Designing a minibinder against a barstar domain protein

How can a small protein grip a surface that mixes oily side chains with negative charges? It must cover the former while leaving the latter either water or polar partners. That is the problem posed by this site on a barstar (barnase inhibitor) domain-containing protein from Streptosporangiaceae. All structures and binding effects here are computed, and only experiments could confirm them.

Target sequence: MSRGTVEEVSARDVASRIGAATPHRLDGTRMTTSAEAMDAIVEALEPPGDGFRHNLDAFYDVLTDLSWLPPGEHLLVWSDPSALWSEDRSAYDAIRVVLAEAVADGSSGESFLSVLIMTD

Starting binder, 90 residues: SLEAVKQAFEDSLQEQQAYVEGLEKNPELKAFGRAVLERHKEEFDAAASKVDPNDEEQVRELNILYVRLSVAFVRDMKEKRKAIEERENQ

Folding the sequences together gives this model.
């Protein structure tokens, strides 16, 4: 059983869904390519070190580590996801698959990832 | 496009192969990685051969397969490495 979830939520329901979790907000209007999307997500999680490569393998690896984050649920709150969907549908699909796989696979520690996709 | 998805898979596969070939101090993991990538290439090539290039949904489904194979490689390698390390530490 995965600790985290991938959910689609409306703006009015976001605050109650966040609850006690730690939100990491993504401004989807700045995510219009695969590289921009991966960079935005990784930046929101603030991993230590440098050298994030713009490939799906490295992206998944970051999402399933989370060892630098405090215990508990960490929520990627993705506003305006339609920017990526409309500009690069293939990248949107890829990011969604990797997020779903990473959430399902989880991390080994006490921090874990969930994703909220805002519907408007 | 179909050709763009095929190219993305080939680029990813080449990068993954380079990583596997660099596993000089872990020959068991190296052999495992080679086998995983061989199976992924066979699976992707088989799926790609069935895609109608003018059917956007089939091309999209192939792109999703590519992404899942990329993630599966990372997952399988991490699990295998962990299993090897646990065995050697006993």
């Amino acid at each position: 059983m995965s600790r985290g979830t991938v959910e689609e939520v409306s703006a009015r329901d976001v605050a109650s869904r966040i609850g006690a979790a730690t939100p990491h907000r993504l401004d989807g209007t700045r995510m219009t390519t695969s590289a921009e999307a991966m960079d935005a997500i990784v930046e929101a999680l603030e991993p230590p070190g440098d050298g994030f490569r713009h490939n799906l393998d490295a992206f998944y690896d970051v999402l399933t580590d989370l060892s630098w984050l405090p215990p508990g649920e960490h929520l990627l709150v993705w506003s305006d996801p339609s920017a990526l969907w409309s500009e690069d549908r293939s990248a949107y699909d890829a990011i969604r698959v990797v997020l779903a796989e990473a959430v399902a696979d989880g991390s080994s520690g006490e921090s874990f990832l969930s994703v909220l996709i805002m519907t408007d | 496009s179909l050709e763009a998805v095929k190219q993305a898979f080939e680029d990813s596969l080449q990068e993954q192969q380079a990583y596997v070939e660099g596993l000089e101090k872990n020959p068991e993991l190296k052999a495992f990685g080679r086998a995983v990538l061989e199976r992924h290439k066979e699976e992707f090539d088989a799926a790609a051969s069935k895609v109608d290039p003018n059917d956007e949904e089939q091309v999209r489904e192939l792109n999703i397969l590519y992404v899942r194979l990329s993630v599966a490689f990372v997952r399988d390698m991490k699990e295998k490495r962990k299993a090897i390390e646990e065995r050697e530490n006993q």

The target's mostly helical site offers hydrophobic Leu56, Tyr60, Ala94, Val97 and Val98, bordered by acidic Asp57, Asp61, Asp93, Glu101 and Asp105. The binder lays its helix 3 across them, while helix 1 reaches the target's Asp57 and its loop residues Arg53 and Asn55. Every edit is to the binder, and each variant is compared with the baseline, the best design so far.

1. Problem: If I change Glu15 to Trp and Val67 to Ile, does predicted binding go down? Solution: Yes, it drops sharply. Glu15, on helix 1, forms a salt bridge with the target's Arg53 and a hydrogen bond to Asn55; tryptophan keeps neither. On helix 3, Ile67 meets the same target residues as valine: Leu56, Ala94 and Val97. Lost polar contacts, extra bulk or both could be responsible.

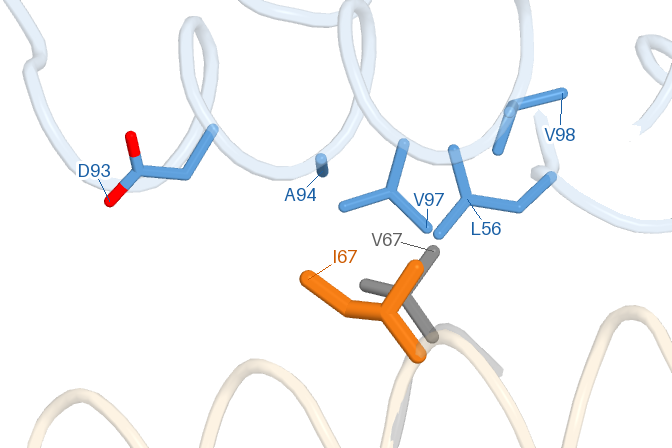
Val67 to Ile beside the target's Leu56, Ala94 and Val97, with the old side chain gray, the new one orange and target residues blue. The close-ups each come from a single predicted structure, whose polar contacts are dashed; some don't hold up in repeat predictions, and the text doesn't count them.

2. Problem: I'm curious whether changing Val67 to Met and Arg75 to Gln holds the target more firmly than the baseline. Solution: No, far less firmly in the prediction, which yields no reliable arrangement of the complex. Methionine may be too long for valine's hydrophobic spot, and neutral glutamine cannot reproduce the salt bridges from Arg75, on helix 3, to the target's Glu101 and Asp105.

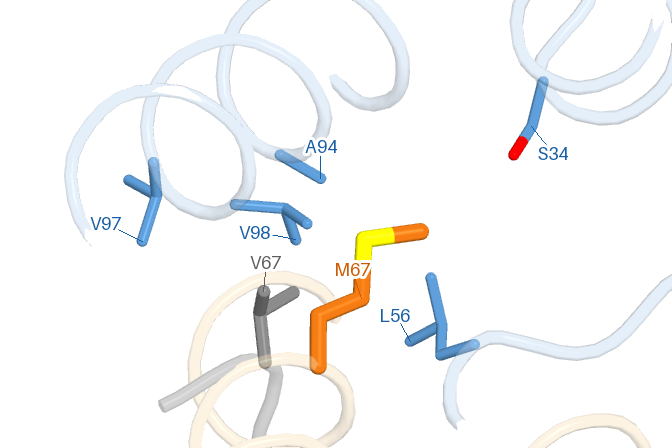
Val67 to Met near the target's Leu56, Ala94, Val97 and Val98.

3. Problem: Is the effect of Arg60 to His with Phe73 to Leu enhancing, neutral or detrimental? Solution: Detrimental to predicted affinity. Both sit on helix 3. Histidine trades arginine's salt bridge with the target's Asp93 for a hydrogen bond, and leucine loses phenylalanine's faint contact with Asp57. Arg75 gains contact with the target's Tyr60, but which edit causes the drop is unclear.

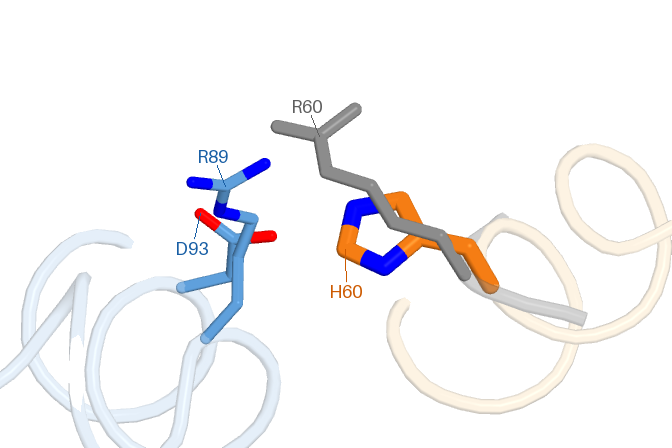
Arg60 to His beside the target's Arg89 and Asp93.

4. Problem: I'm deciding whether to order the Val67 to Ala variant. Should it bind better or worse? Solution: Better; predicted binding improves, and this becomes the baseline. Alanine keeps the target's Ala94 and Val97 but releases Leu56. Binder Ser70 now touches Leu56, though it loses its hydrogen bond to Asp57, while binder Gln16 settles against Asp57 and Val71 reaches Val98. A smaller side chain probably lets the helix seat more closely.

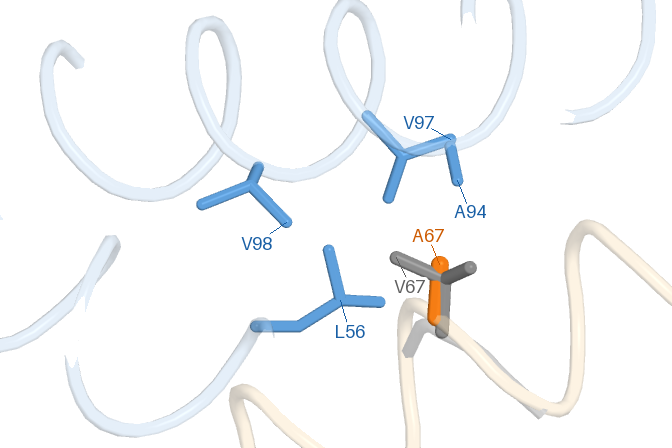
Val67 to Ala among the target's Leu56, Ala94, Val97 and Val98.

5. Problem: So if I change Arg60 to Glu, does binding go down? Solution: No, the prediction holds steady, and the baseline stays. Arginine pairs with the target's Asp93 but lies near its positive Arg89. Glutamate instead faces a like charge at Asp93 and hydrogen-bonds to the target's Ser90. Each charge has a partner and a conflict, which may explain the tie.

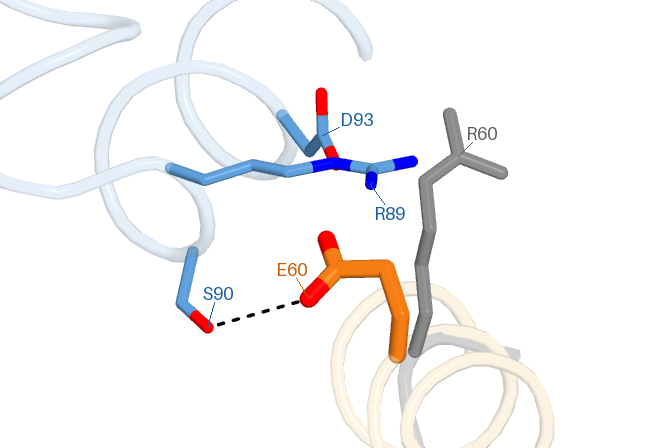
Arg60 to Glu near the target's Arg89, Ser90 and Asp93.

6. Problem: Would Glu24 to Asp with Val71 to Pro leave the target more firmly bound? Solution: Yes, more firmly in the model, and both edits carry forward. Loop position 24 has no lasting target contact either way. Pro71 keeps valine's contacts with the target's Tyr60, Val98 and Glu101. Binder Ser70 gains hydrogen bonds to Asp57's side chain and backbone, while binder Lys78 loses one to Thr64. Proline often bends a helix and may reposition Ser70, though neither edit is tested alone.

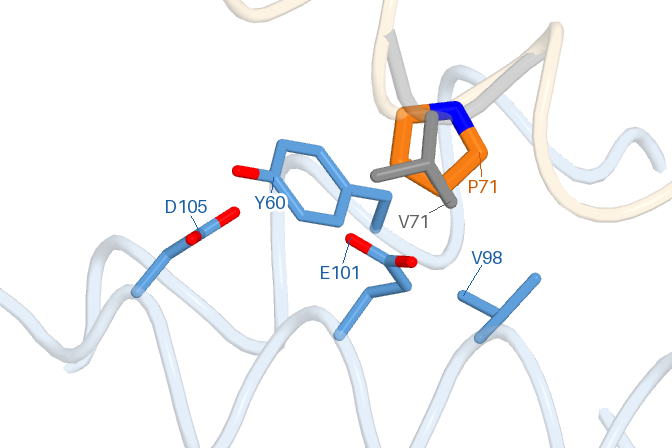
Val71 to Pro beside the target's Tyr60, Val98 and Glu101.

7. Problem: Classify Glu15 to Asp, Tyr66 to Gln, Ala67 to Lys and Arg75 to Tyr together: enhancing, neutral or detrimental? Solution: Strongly detrimental by prediction, with no dependable placement of the binder. Lysine brings length and charge to the target's Ala94 and Val97, and glutamine removes the ring covering Leu56. Tyr75 lacks a charge for the target's acids, and Asp15 has less reach toward Asn55. Any of these could contribute.

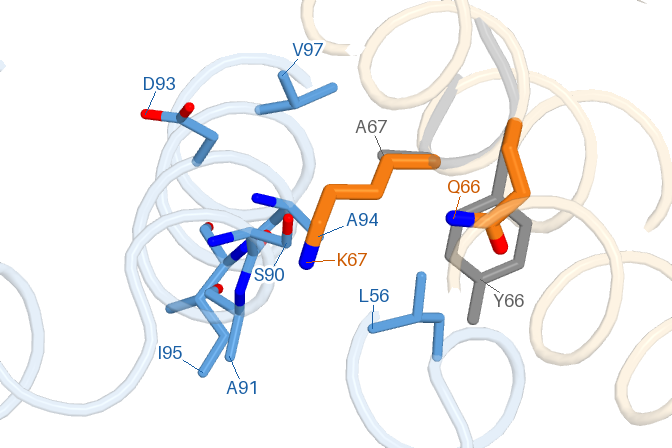
Ala67 to Lys and Tyr66 to Gln, overlaid on the earlier design's pose near the target's Leu56, Ala94 and Val97.

8. Problem: Before I order Leu13 to Phe, should I expect better or worse binding? Solution: Neither; predicted binding is about the same, so the baseline stays. This helix 1 position makes no sustained target contact with either side chain, so the ring has nothing obvious to add.

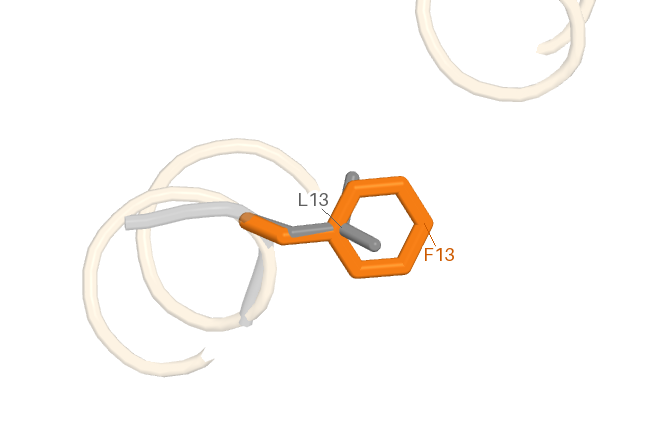
Leu13 to Phe, with no target residue close enough to draw.

9. Problem: If I introduce Ala4 to Glu, Lys6 to Arg, Ala67 to Val and Ser70 to Gln, does binding go down? Solution: Yes, it is predicted to fall steeply. Positions 4 and 6, on helix 1, stay clear of the target. Val67 regains the target's Leu56, but Gln70 loses serine's hydrogen bonds to Asp57, and binder Asn63 loses its hold on Ser90. The larger side chains at 67 and 70 may prop the helix away.

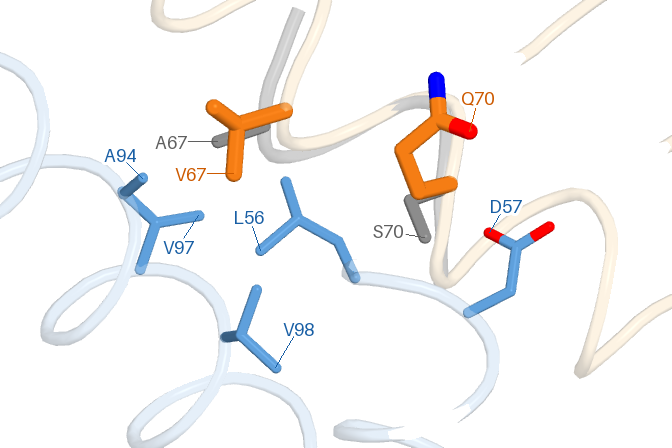
Ala67 to Val and Ser70 to Gln near the target's Leu56, Asp57, Ala94 and Val97.

10. Problem: I'd like your view on Ser1 to Gly, Ala8 to Leu, Leu13 to Phe and Gln16 to Arg. Is the target held more firmly? Solution: Yes, more firmly by prediction, and all four enter the baseline. On helix 1, Arg16 turns glutamine's hydrogen bond with the target's Asp57 into a salt bridge. The other positions lie off the interface, and Phe13 alone is neutral. The charge pair is a plausible explanation, but no variant isolates it.

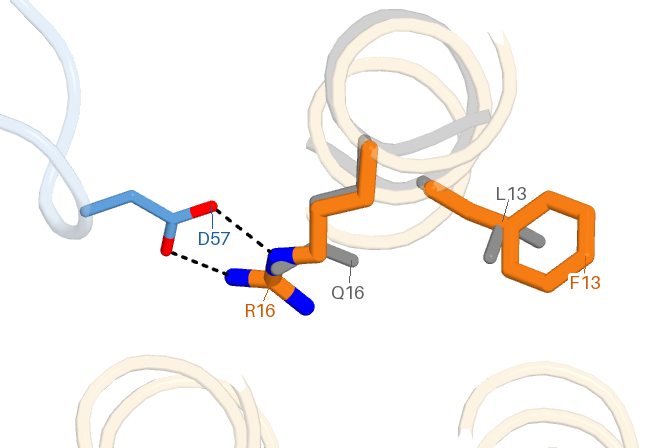
Gln16 to Arg and Leu13 to Phe, with the target's Asp57.

11. Problem: How would you classify Asn63 to Gln: enhancing, neutral or detrimental? Solution: Detrimental to computed affinity. Both amides, on helix 3, rest against the target's Ser90 and hydrogen-bond to its backbone, so the contacts do not explain the loss. Glutamine's extra length may simply fit less comfortably.

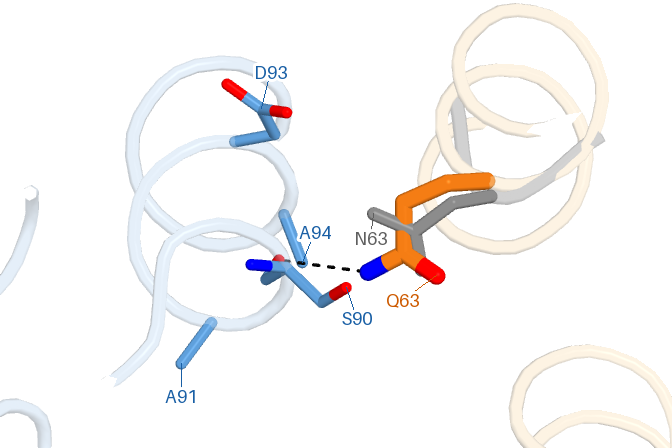
Asn63 to Gln near the target's Ser90, Asp93 and Ala94.

12. Problem: I'm considering ordering Arg16 to Lys, Tyr66 to Asn, Ser70 to Ala and Pro71 to Arg together. Better or worse? Solution: Much worse; predicted binding drops and the binding geometry becomes uncertain. Lys16 preserves the charge, but Asn66 removes the ring at the target's Leu56, and Ala70 lacks the hydroxyl that bonds to Leu56 and Asp57. Arg71 may also crowd the target's Tyr60 and Val98. These effects cannot be separated.

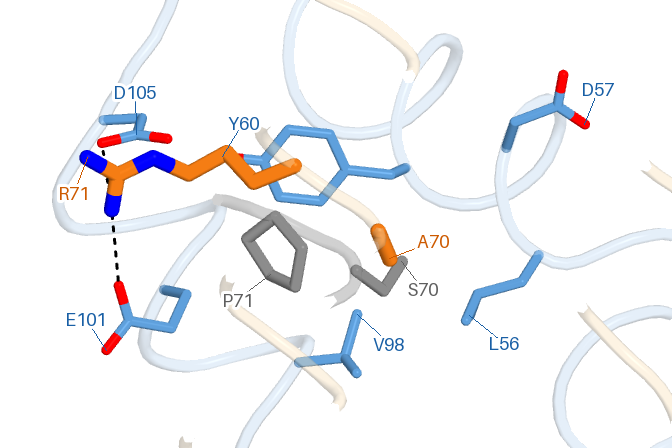
Pro71 to Arg and Ser70 to Ala near the target's Leu56, Asp57, Tyr60 and Val98.

13. Problem: If I change Glu15 to Met, Arg16 to Phe, Arg60 to Gln and Tyr66 to Lys, does binding go down? Solution: Yes, heavily in the prediction, which finds no trustworthy fit. The edits remove the charges paired with the target's Arg53, Asp57 and Asp93, and put a charge beside hydrophobic Leu56. Position 60 tolerates even a charge reversal, so the others are likelier causes.

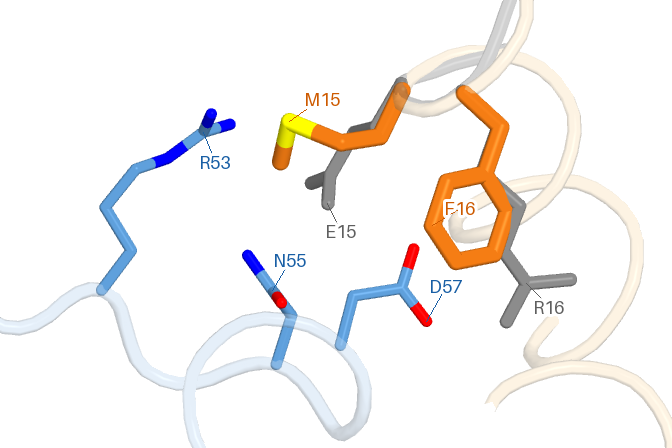
Glu15 to Met and Arg16 to Phe, overlaid on the earlier design's pose near the target's Arg53, Asn55 and Asp57.

14. Problem: I wonder whether Glu15 to Gly with Pro71 to Met gives a firmer hold than the baseline. Solution: No, the modelled hold is far weaker. Glycine gives up the target's Arg53 and Asn55, and binder Arg16 loses its salt bridge to Asp57. Met71 keeps proline's partners, but binder Ala67 leaves the target's Ala94. Both helices may have shifted.

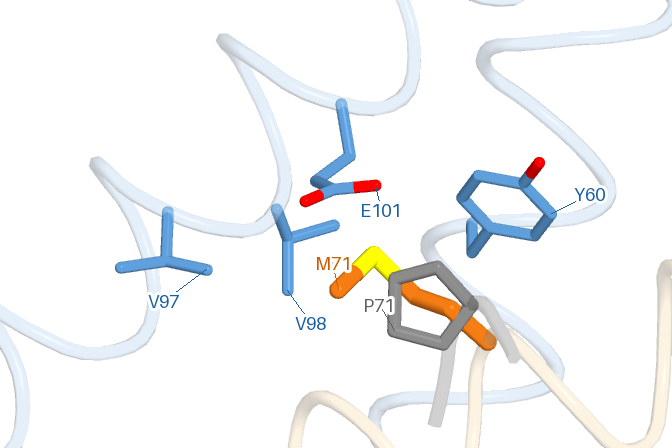
Pro71 to Met beside the target's Tyr60, Val98 and Glu101.

15. Problem: Enhancing, neutral or detrimental: Arg16 to Pro, Asn63 to Thr, Phe73 to Tyr and Arg75 to Val? Solution: Severely detrimental to predicted affinity. Pro16 only grazes the target's Asp57, Thr63 loses the hydrogen bond to Ser90, and Val75 abandons the salt bridges with Glu101 and Asp105. Tyr73 now leans on Asp57 and Val75 on the target's Tyr60, apparently too little to replace the polar links.

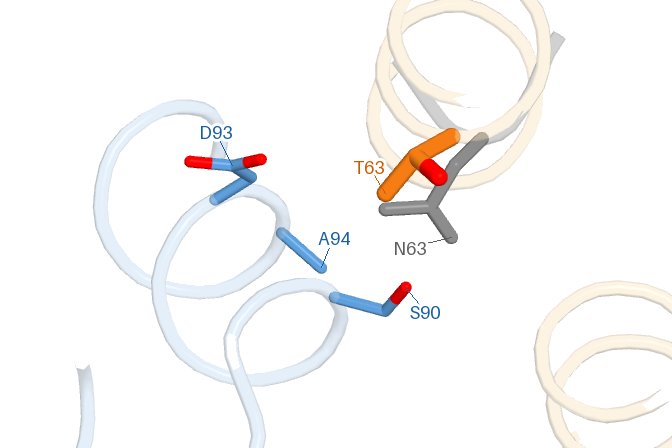
Asn63 to Thr near the target's Ser90, Asp93 and Ala94.

16. Problem: Would an order of Arg68 to Met get me a better or worse binder? Solution: Neither; the prediction is about level, and the baseline stays. On helix 3, Arg68 touches the target's Val97 and forms a salt bridge with Glu101. Methionine touches both without a charge, which may suffice. Binder Glu15 also loses its salt bridge to Arg53 at no evident net cost.

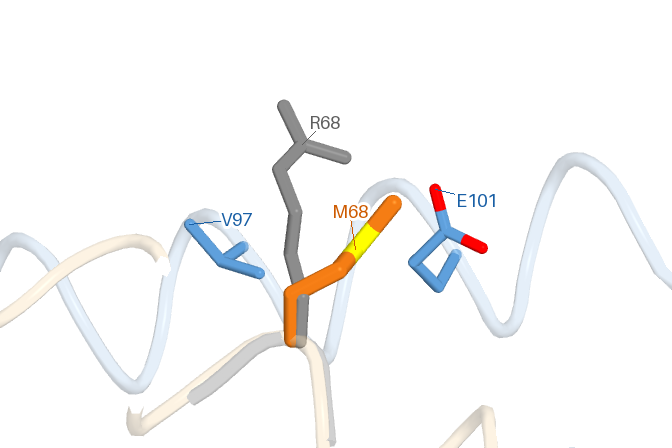
Arg68 to Met beside the target's Val97 and Glu101.

17. Problem: So if I change Pro71 to Trp, does binding go down? Solution: Yes, predicted binding plunges, and no convincing complex emerges. Proline nestles among the target's Tyr60, Val98 and Glu101. Since both valine and proline fit there, tryptophan's double ring is probably just too large.

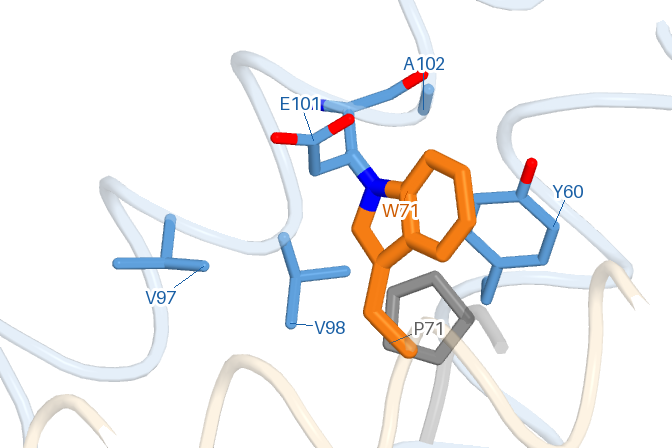
Pro71 to Trp among the target's Tyr60, Val98 and Glu101.

18. Problem: What do you make of Glu15 to Arg, Arg16 to Trp, Phe73 to His and Val74 to Thr: is the target bound more firmly? Solution: No, less firmly by prediction. Arg15 takes over the salt bridge to the target's Asp57, and Trp16 hydrogen-bonds to it, but the pairing with Arg53 goes. On helix 3, His73 and Thr74 lose touch with Asp57, though Thr74 keeps the target's Tyr60. The new links seem to compensate only partly.

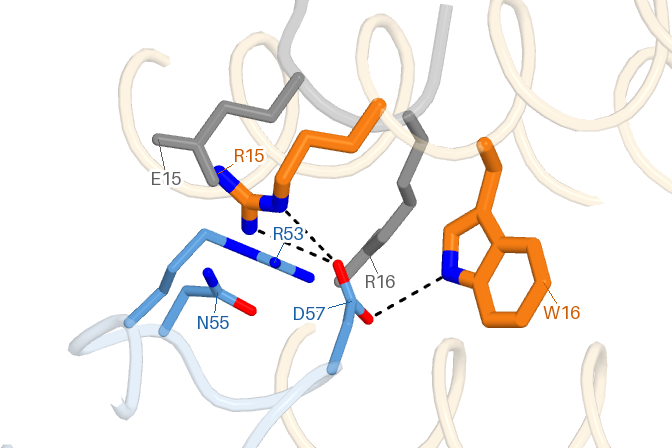
Glu15 to Arg and Arg16 to Trp near the target's Arg53, Asn55 and Asp57.

The best design is variant 10, with a confidently modelled interface and far better predicted binding than the start. It carries Ser1 to Gly, Ala8 to Leu, Leu13 to Phe, Gln16 to Arg, Glu24 to Asp, Val67 to Ala and Val71 to Pro.

Final binder: GLEAVKQLFEDSFQERQAYVEGLDKNPELKAFGRAVLERHKEEFDAAASKVDPNDEEQVRELNILYARLSPAFVRDMKEKRKAIEERENQ

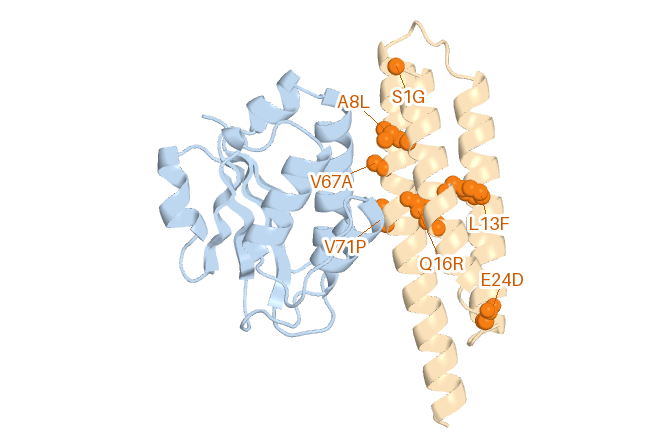
The final complex, with the target pale blue, the binder pale orange and side chains that differ from the start as orange spheres.

What does this target want? The predictions favor compact side chains at the center of helix 3: Ala67 against the target's Ala94 and Val97, Pro71 against its Tyr60 and Val98, and Ser70 hydrogen-bonding to Leu56 and Asp57. Binder Ile64, Tyr66 and Val74 supply hydrophobic cover, and Asn63 suits the target's Ser90 better than a longer amide.

Around the rim, the favored design matches charges: binder Glu15 with Arg53, Arg16 with Asp57, Arg75 with Glu101 and Asp105, and Lys78 with Asp61. None of these positions is edited alone, so their individual worth is uncertain. Binder position 60 accepts glutamate, and 68 accepts methionine. The predictions argue against bulk at 67, 70 and 71, and against combinations that remove the ring at 66 or the charge partners at 15 and 75.